Scientist: The target is a DUF4476 domain-containing protein from Digenea, possibly just one domain of it.

Target sequence: MTKIPLNDTEFEYLRTTLISESTSVSDKFDKLYYSKGYLTGRQAAAILACYKTAPERVRVIKALQKRLCRMTCAEAIEILNILQSTNYDRLFALDCIKHTLVDHETTDGIEYILKAFVYETDKLKALQILSTVMF

Starting nanobody sequence: QVQLQESGGGLVQAGGSLRLSCAASGSIFSRSLMDWDRQAPGKQRELVATIMVNGYPLYADSVKGRFTISRDNAKNTVYLQMNSLKPEDTAVYYCNAFFRTEGGENRDYWGQGTQVTVSS

A model of the two together, with the target as the first chain:
């Protein structure tokens, strides 16, 4: 069964409701929670950009994990990079989105993901996460 | 159940080469990420190399260019080719299999280790 992402009109409506100047952080989470539909990797990255802090963005990734369309590792690294957070948060986010990664077994896909991590031990943990993807 | 048996360790002169093997029993090798780790006396165990099911490798900086990890999925065996050996490579080398169970749990299985001693 193929997940169909929000079209441009539906997505822009969601995005603008999240960035309204009168919307508190709590309201932004409520509006996201009650919203419907699936998101591409790029739409998810745009939703993440509506939140200011790394803890908020990690919370958003967790909330969206079952609403994500399939994506490439190149799209996924854009999500990981926008976190602007510790490698621990990026590993958590990778684990949340891993089942969407259509190219997780390719050399190019793996190398895109590893670019998000600096230390050898975190790269190993990222490879461990990628090895647990099941279809 | 998974069983891991290392072999190929021994005593070698500095500059020499050794090839370690780790033979796995059981049905999960083809799904496992495989590691070689090492532990010298009085030191913490450290990653040496890892290899994904598809053959993608990762190496510790201390061994890059000298060591090569490979796997033969038909033989359920992972190898570590160690060239240009140094006394600092002296350690017990351990094989590890990492995989996810059908129940969704992540598991490690470790071999008993093989001694590598590099004399100066």
């Amino acid at each position: 069964m193929t997940k169909i992402p929000l079209n441009d009109t539906e997505f822009e409506y969601l995005r603008t409701t999240l960035i309204s100047e009168s919307t508190s952080v709590s309201d932004k989470f409520d509006k996201l929670y009650y919203s419907k539909g699936y998101l591409t990797g790029r739409q998810a990255a745009a939703i993440l950009a509506c939140y200011k802090t790394a803890p908020e963005r990690v919370r958003v990734i967790k909330a969206l994990q079952k609403r994500l369309c399939r994506m490439t590792c190149a799209e996924a690294i854009e999500i990981l990079n926008i976190l602007q957070s510790t490698n621990y948060d990026r590993l958590f986010a990778l684990d949340c989105i891993k089942h969407t990664l259509v190219d997780h077994e390719t050399t190019d896909g793996i190398e895109y993901i590893l670019k998000a991590f600096v230390y050898e031990t975190d790269k190993l943990k990222a490879l461990q996460i990628l090895s647990t993807v099941m279809f | 159940q998974v069983q891991l048996q290392e072999s190929g360790g021994g005593l070698v002169q500095a500059g020499g080469s050794l090839r370690l093997s780790c033979a796995a029993s059981g049905s999960i090798f083809s799904r496992s990420l495989m590691d070689w780790d090492r532990q010298a006396p009085g030191k913490q165990r450290e990653l040496v190399a890892t290899i994904m099911v598809n053959g993608y490798p990762l190496y510790a900086d201390s061994v890059k260019g000298r060591f090569t990890i490979s796997r033969d999925n038909a033989k359920n065996t992972v190898y570590l080719q160690m060239n240009s050996l140094k006394p600092e490579d002296t350690a017990v080398y351990y094989c590890n299999a990492f995989f996810r169970t059908e129940g969704g749990e992540n598991r490690d299985y470790w071999g008993q280790g093989t001694q590598v001693t590099v004399s100066s």

The binding effects and structures discussed here are computed predictions, not measurements.

Numbering the nanobody sequentially, what does Tyr56→Asp/Phe98→Ser do?

Colleague: Predicted affinity decreases sharply, and no reliable pose emerges. The binder's Tyr56, in CDR2, lay against target Thr107, Ile110, Glu111 and Leu114, while Phe98, in CDR3, covered target Gln128 and Thr132. Both rings give way to small polar groups, and aspartate may also repel Glu111.

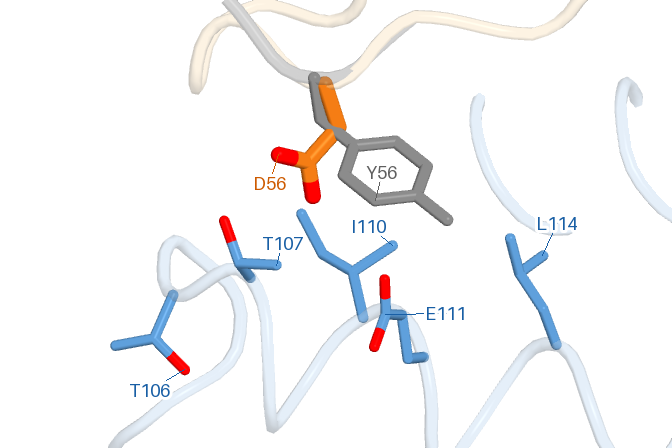
Tyr56→Asp overlaid on the earlier pose near target Ile110, Glu111 and Leu114, with the old side chain gray, the new orange and target residues blue. Here and below, any dashes link polar atoms that lie close in one sampled model; the text goes by what most predictions agree on, which may be fewer bonds.

Scientist: What about Arg100→Pro/Asp108→Asn, both in CDR3?

Colleague: Predicted affinity is essentially unchanged, but the binder docks differently. Its Arg100 touched target Thr132 and Met134, whereas Pro100 meets Gln65 and Lys66. Asn108 reaches target Tyr33, where the aspartate had no steady partner. The starting sequence remains the working design.

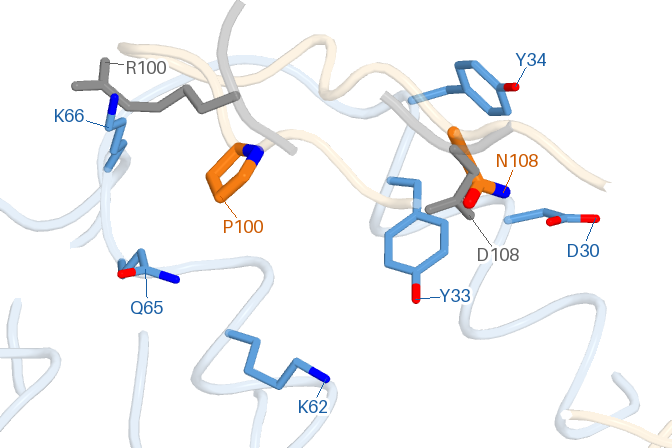
Arg100→Pro/Asp108→Asn near target Tyr33, Gln65 and Lys66, with the old binder laid onto the new pose.

Scientist: And Arg100→Pro/Glu102→Asp?

Colleague: There is a large decrease in predicted affinity, with no dependable pose. The binder's Glu102 had no steady target contact to lose, and the previous mutant tolerated Pro100, so contacts don't explain this result.

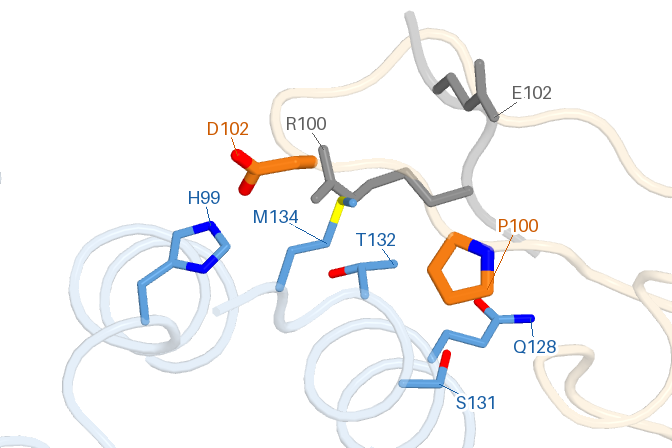
Arg100→Pro/Glu102→Asp overlaid on the earlier pose near target Thr132 and Met134.

Scientist: How does Thr50→Ser/Phe98→Leu fare?

Colleague: Predicted affinity decreases steeply, leaving the pose uncertain. The binder's Thr50, in CDR2, rested on target Leu124, and serine lacks its methyl group. Leu98 stays hydrophobic but offers target Gln128 and Thr132 no flat ring. Either loss could loosen the fit.

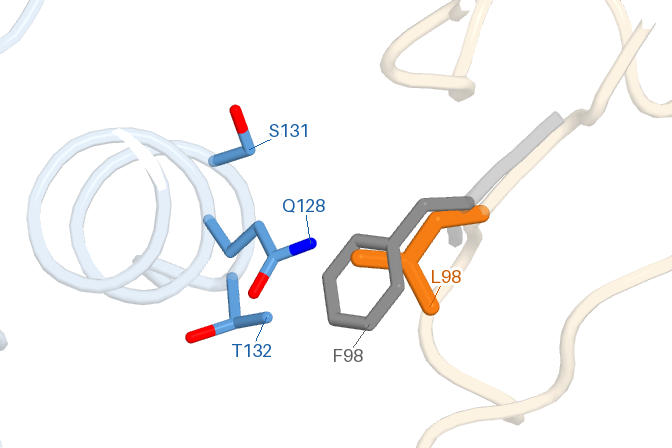
Phe98→Leu beside target Gln128, Ser131 and Thr132.

Scientist: What happens with Leu33→Pro/Thr50→Glu?

Colleague: This mutant shows a large decrease in predicted affinity and no trustworthy pose. The binder's Leu33, in CDR1, sat against target Leu127, Gln128 and Ser131. Proline shortens that reach and may distort the backbone, while Glu50 would put a charge beside the target's nonpolar Leu124.

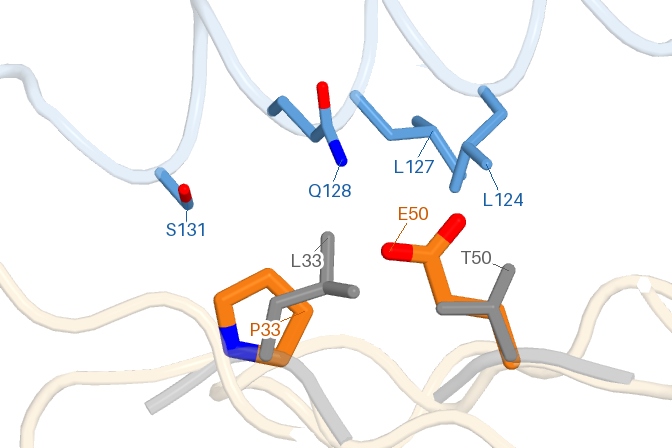
Leu33→Pro/Thr50→Glu overlaid on the earlier pose near target Leu124, Leu127, Gln128 and Ser131.

Scientist: What about Tyr56→Ser/Leu58→Tyr, in CDR2?

Colleague: Predicted affinity decreases greatly, and the binder finds no convincing position. Ser56 is probably too small to cover target Ile110 and Leu114. The binder's Leu58 fitted against target Lys123, Leu124 and Leu127, and a ring there evidently doesn't make up for the one removed.

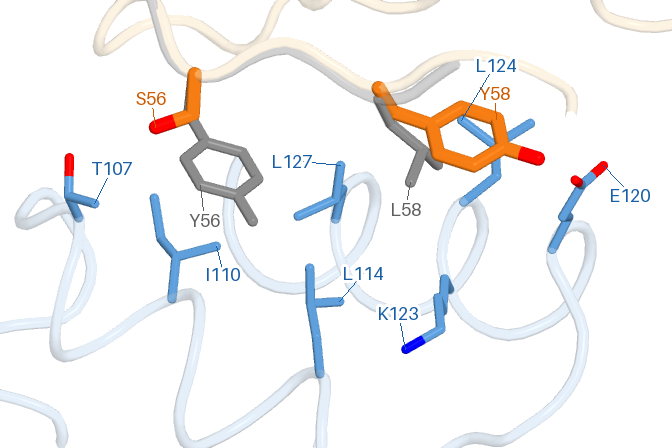
Tyr56→Ser/Leu58→Tyr overlaid on the earlier pose near target Ile110, Leu114, Lys123 and Leu127.

Scientist: And Leu58→Pro/Phe98→Tyr?

Colleague: The decrease in predicted affinity is large, with the pose unresolved. Proline could disturb the binder's CDR2 strand and give up its hold on target Leu127. Tyr98 only adds a hydroxyl to the ring facing target Gln128, but its effect can't be separated from the proline's.

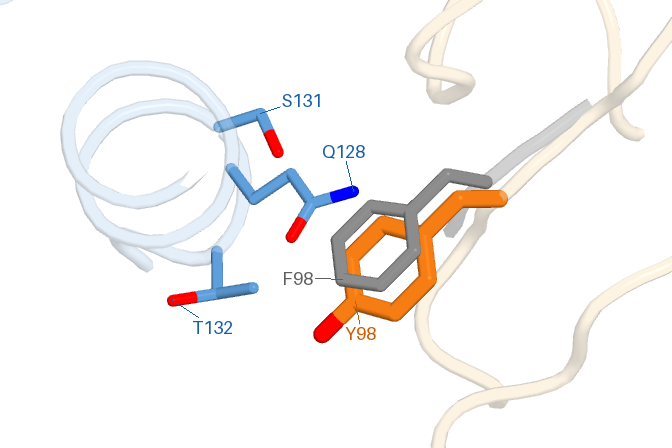
Phe98→Tyr overlaid on the earlier pose near target Gln128, Ser131 and Thr132.

Scientist: What does Leu33→Met/Phe98→Ser give?

Colleague: Predicted affinity decreases markedly, without a reliable pose. The binder's Met33 remains nonpolar but is more flexible than leucine, and Ser98 removes the ring. Both original residues touched target Gln128, so the pair may undermine the same patch.

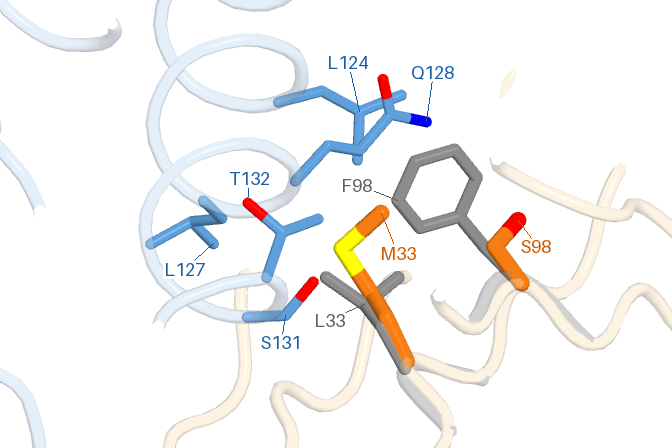
Leu33→Met/Phe98→Ser overlaid on the earlier pose near target Leu127, Gln128 and Thr132.

Scientist: How about Asp35→Ser/Pro57→Glu?

Colleague: Predicted affinity increases greatly, and this becomes the working design. The binder's residue 35, in CDR1, only grazes target Leu124 before and after, and residue 57, in CDR2, has no steady contact either way. Nearby, binder Tyr56 gains target Leu127, while Leu58 loses Leu124.

Those shifts hardly explain so large a gain. Removing a charge beside Leu124 may help, as may freeing the CDR2 backbone from proline, but neither change appears alone.

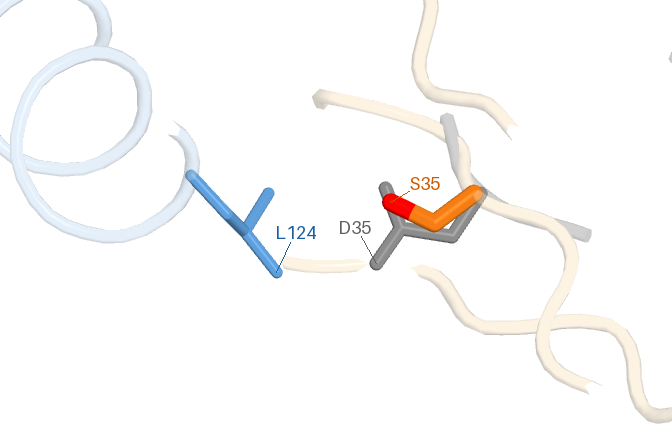
Asp35→Ser beside target Leu124.

Scientist: On that background, what does Tyr59→Leu/Phe98→Trp do?

Colleague: Predicted affinity holds about steady, so the working design stays. The binder's residue 59, in CDR2, just brushes target Glu120 in either form. Trp98 keeps phenylalanine's contacts with target Gln128 and Thr132, suggesting room for a larger ring. Binder Arg100 gains a salt bridge to target Asp95, with no net benefit.

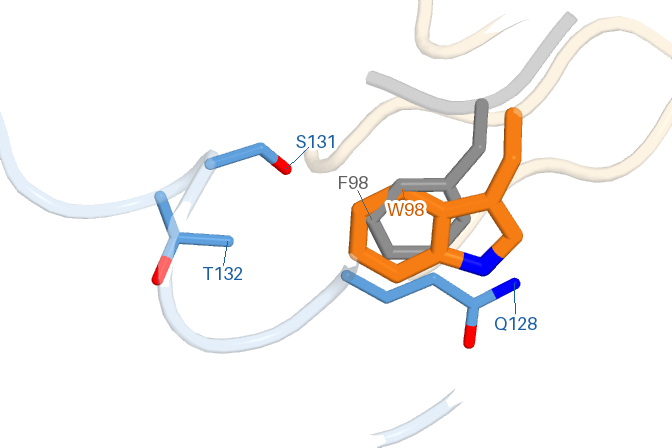
Phe98→Trp beside target Gln128, Ser131 and Thr132.

Scientist: What about Tyr56→Glu/Leu58→Asn?

Colleague: A steep decrease in predicted affinity follows, and no credible pose remains. In the working design, Tyr56 hydrogen-bonds to target Glu111 and covers Ile110, Leu114 and Leu127, while Leu58 lies against target Lys123 and Leu127. The replacements probably strip away that hydrophobic cover, and Glu56 would face a like charge.

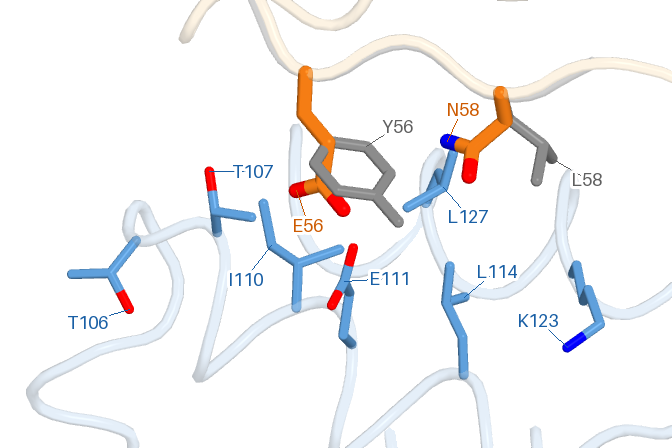
Tyr56→Glu/Leu58→Asn overlaid on the earlier pose near target Ile110, Glu111, Leu114 and Leu127.

Scientist: And Leu33→Phe/Asn54→Arg?

Colleague: Predicted affinity decreases sharply, and the binder's placement becomes uncertain. Its Asn54, in CDR2, hydrogen-bonded to the backbone of target Glu105, and arginine may be too long to reproduce that. Phe33 could also crowd target Leu127 and Gln128.

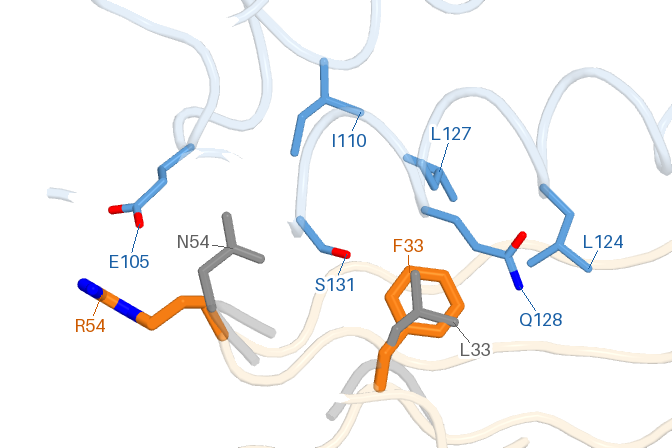
Leu33→Phe/Asn54→Arg near target Glu105, Leu127, Gln128 and Ser131.

Scientist: What comes of Met52→Trp/Arg100→Thr?

Colleague: Here predicted affinity decreases. The binder's Trp52, in CDR2, keeps methionine's contacts with target Ile110, Leu127, Leu130 and Ser131, and adds His104 and Glu105. Thr100 removes a positive charge near target Lys98 but scarcely reaches Thr132, which arginine lay against. The bulky ring may fit awkwardly, or the lost packing may matter.

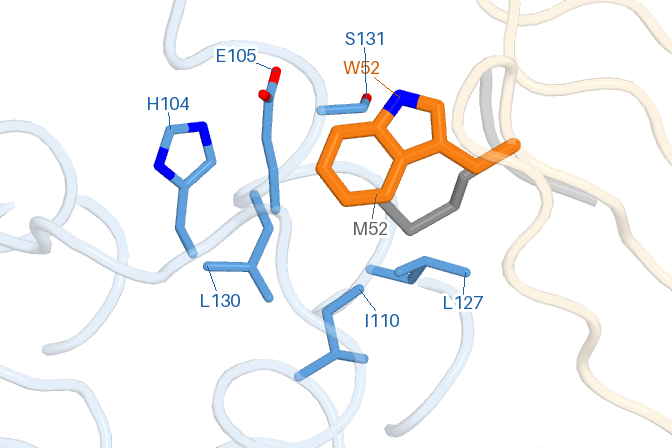
Met52→Trp near target His104, Glu105, Ile110, Leu127 and Leu130.

Scientist: What does Arg100→Pro/Asp108→Asn do now that Ser35 and Glu57 are present?

Colleague: Predicted affinity increases, and both changes join the working design. The binder's Pro100 nestles against target Ser131 and Thr132, and arginine's charge no longer sits near target Lys98. Asn108 lightly touches target Gln128, where aspartate had no steady contact, while binder Phe98 loses Thr132.

Compact packing and less repulsion are plausible reasons, though neither change can take sole credit. The same pair gave no gain earlier, so its value seems to depend on the background.

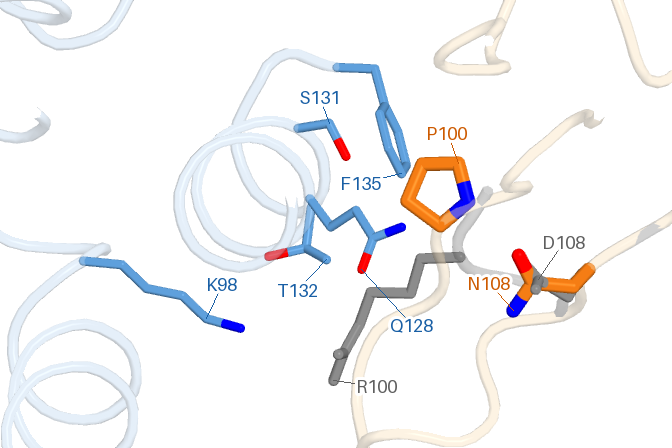
Arg100→Pro/Asp108→Asn near target Lys98, Gln128, Ser131 and Thr132.

Scientist: How does Met52→Leu/Asn54→Asp fare?

Colleague: Predicted affinity decreases greatly, with no dependable pose. The binder's Met52 lay along target Leu127, Leu130, Ser131 and Met134, and branched leucine may not follow that surface. Asn54 touched target Met134 and bonded to the Glu105 backbone. Aspartate has a similar shape, but its side chain cannot donate a hydrogen bond and brings a negative charge near that glutamate.

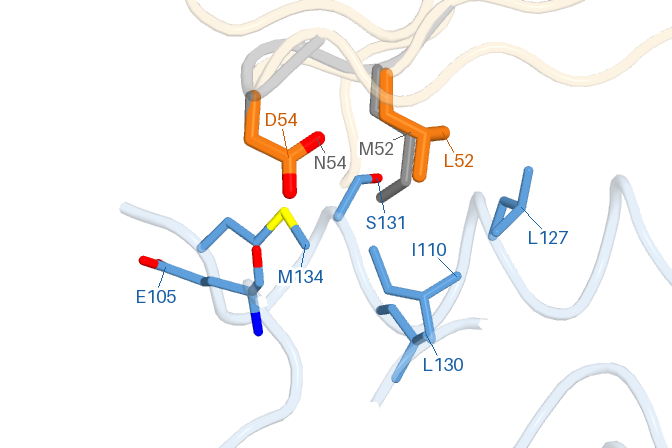
Met52→Leu/Asn54→Asp overlaid on the earlier pose near target Glu105, Leu127, Leu130 and Met134.

Scientist: And Leu58→Tyr/Phe98→Met?

Colleague: The result is a decrease in predicted affinity. The binder's Tyr58 keeps target Lys123 and Leu127 and adds Leu114, while Met98 still meets target Gln128. The contacts don't account for the decline, though leucine at 58 or a ring at 98 may simply fit better.

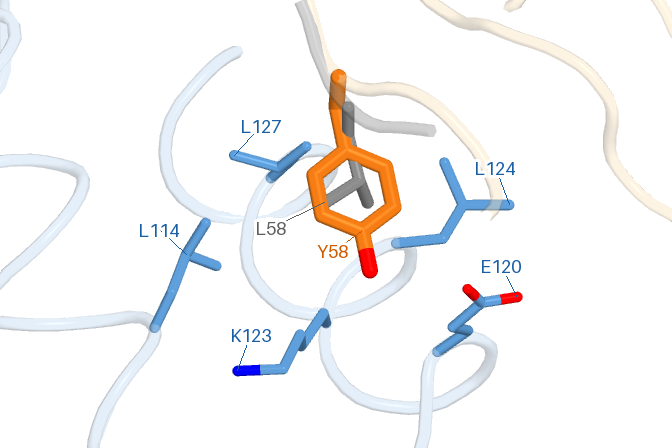
Leu58→Tyr near target Leu114, Lys123 and Leu127.

Scientist: Which design comes out best overall?

Colleague: The one carrying Asp35→Ser/Pro57→Glu/Arg100→Pro/Asp108→Asn. Its predicted affinity is far above the start's, and its interface is modelled with confidence.

Final sequence: QVQLQESGGGLVQAGGSLRLSCAASGSIFSRSLMSWDRQAPGKQRELVATIMVNGYELYADSVKGRFTISRDNAKNTVYLQMNSLKPEDTAVYYCNAFFPTEGGENRNYWGQGTQVTVSS

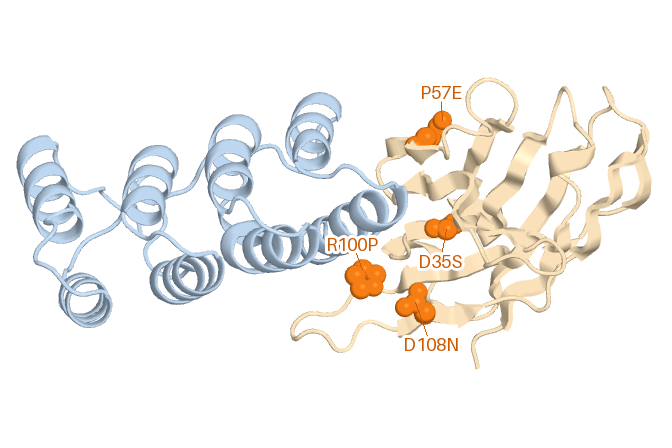
The whole final complex, with the target pale blue, the binder pale orange and side chains that differ from the start as orange spheres.

Scientist: So what does this target want from a binder?

Colleague: The predictions favor hydrophobic cover over a mostly helical surface centred on target Leu127. On the binder, that means Leu33, flexible Met52 and Leu58 around Leu127, with framework Leu47 and Thr50 against target Leu124. Binder Tyr56 supplies a ring for target Ile110 and Leu114 and a hydrogen bond to Glu111. Neutral Asn54 bonds to the target's Glu105 backbone, and framework Asp61 makes a backbone hydrogen bond with target Glu120 despite their like charges. Binder position 98 suits phenylalanine or tryptophan against target Gln128.

Around this core, the predictions favor binder Ser35 with Glu57 and, on that background, Pro100 with Asn108. They disfavor mutants with small or acidic residues at 56, serine at 98, proline at 33 or 58, or charges at 50 or 54, and extra bulk at 52 or 58 brings contacts without a predicted gain. Since every change came paired, these preferences for single positions remain inferences.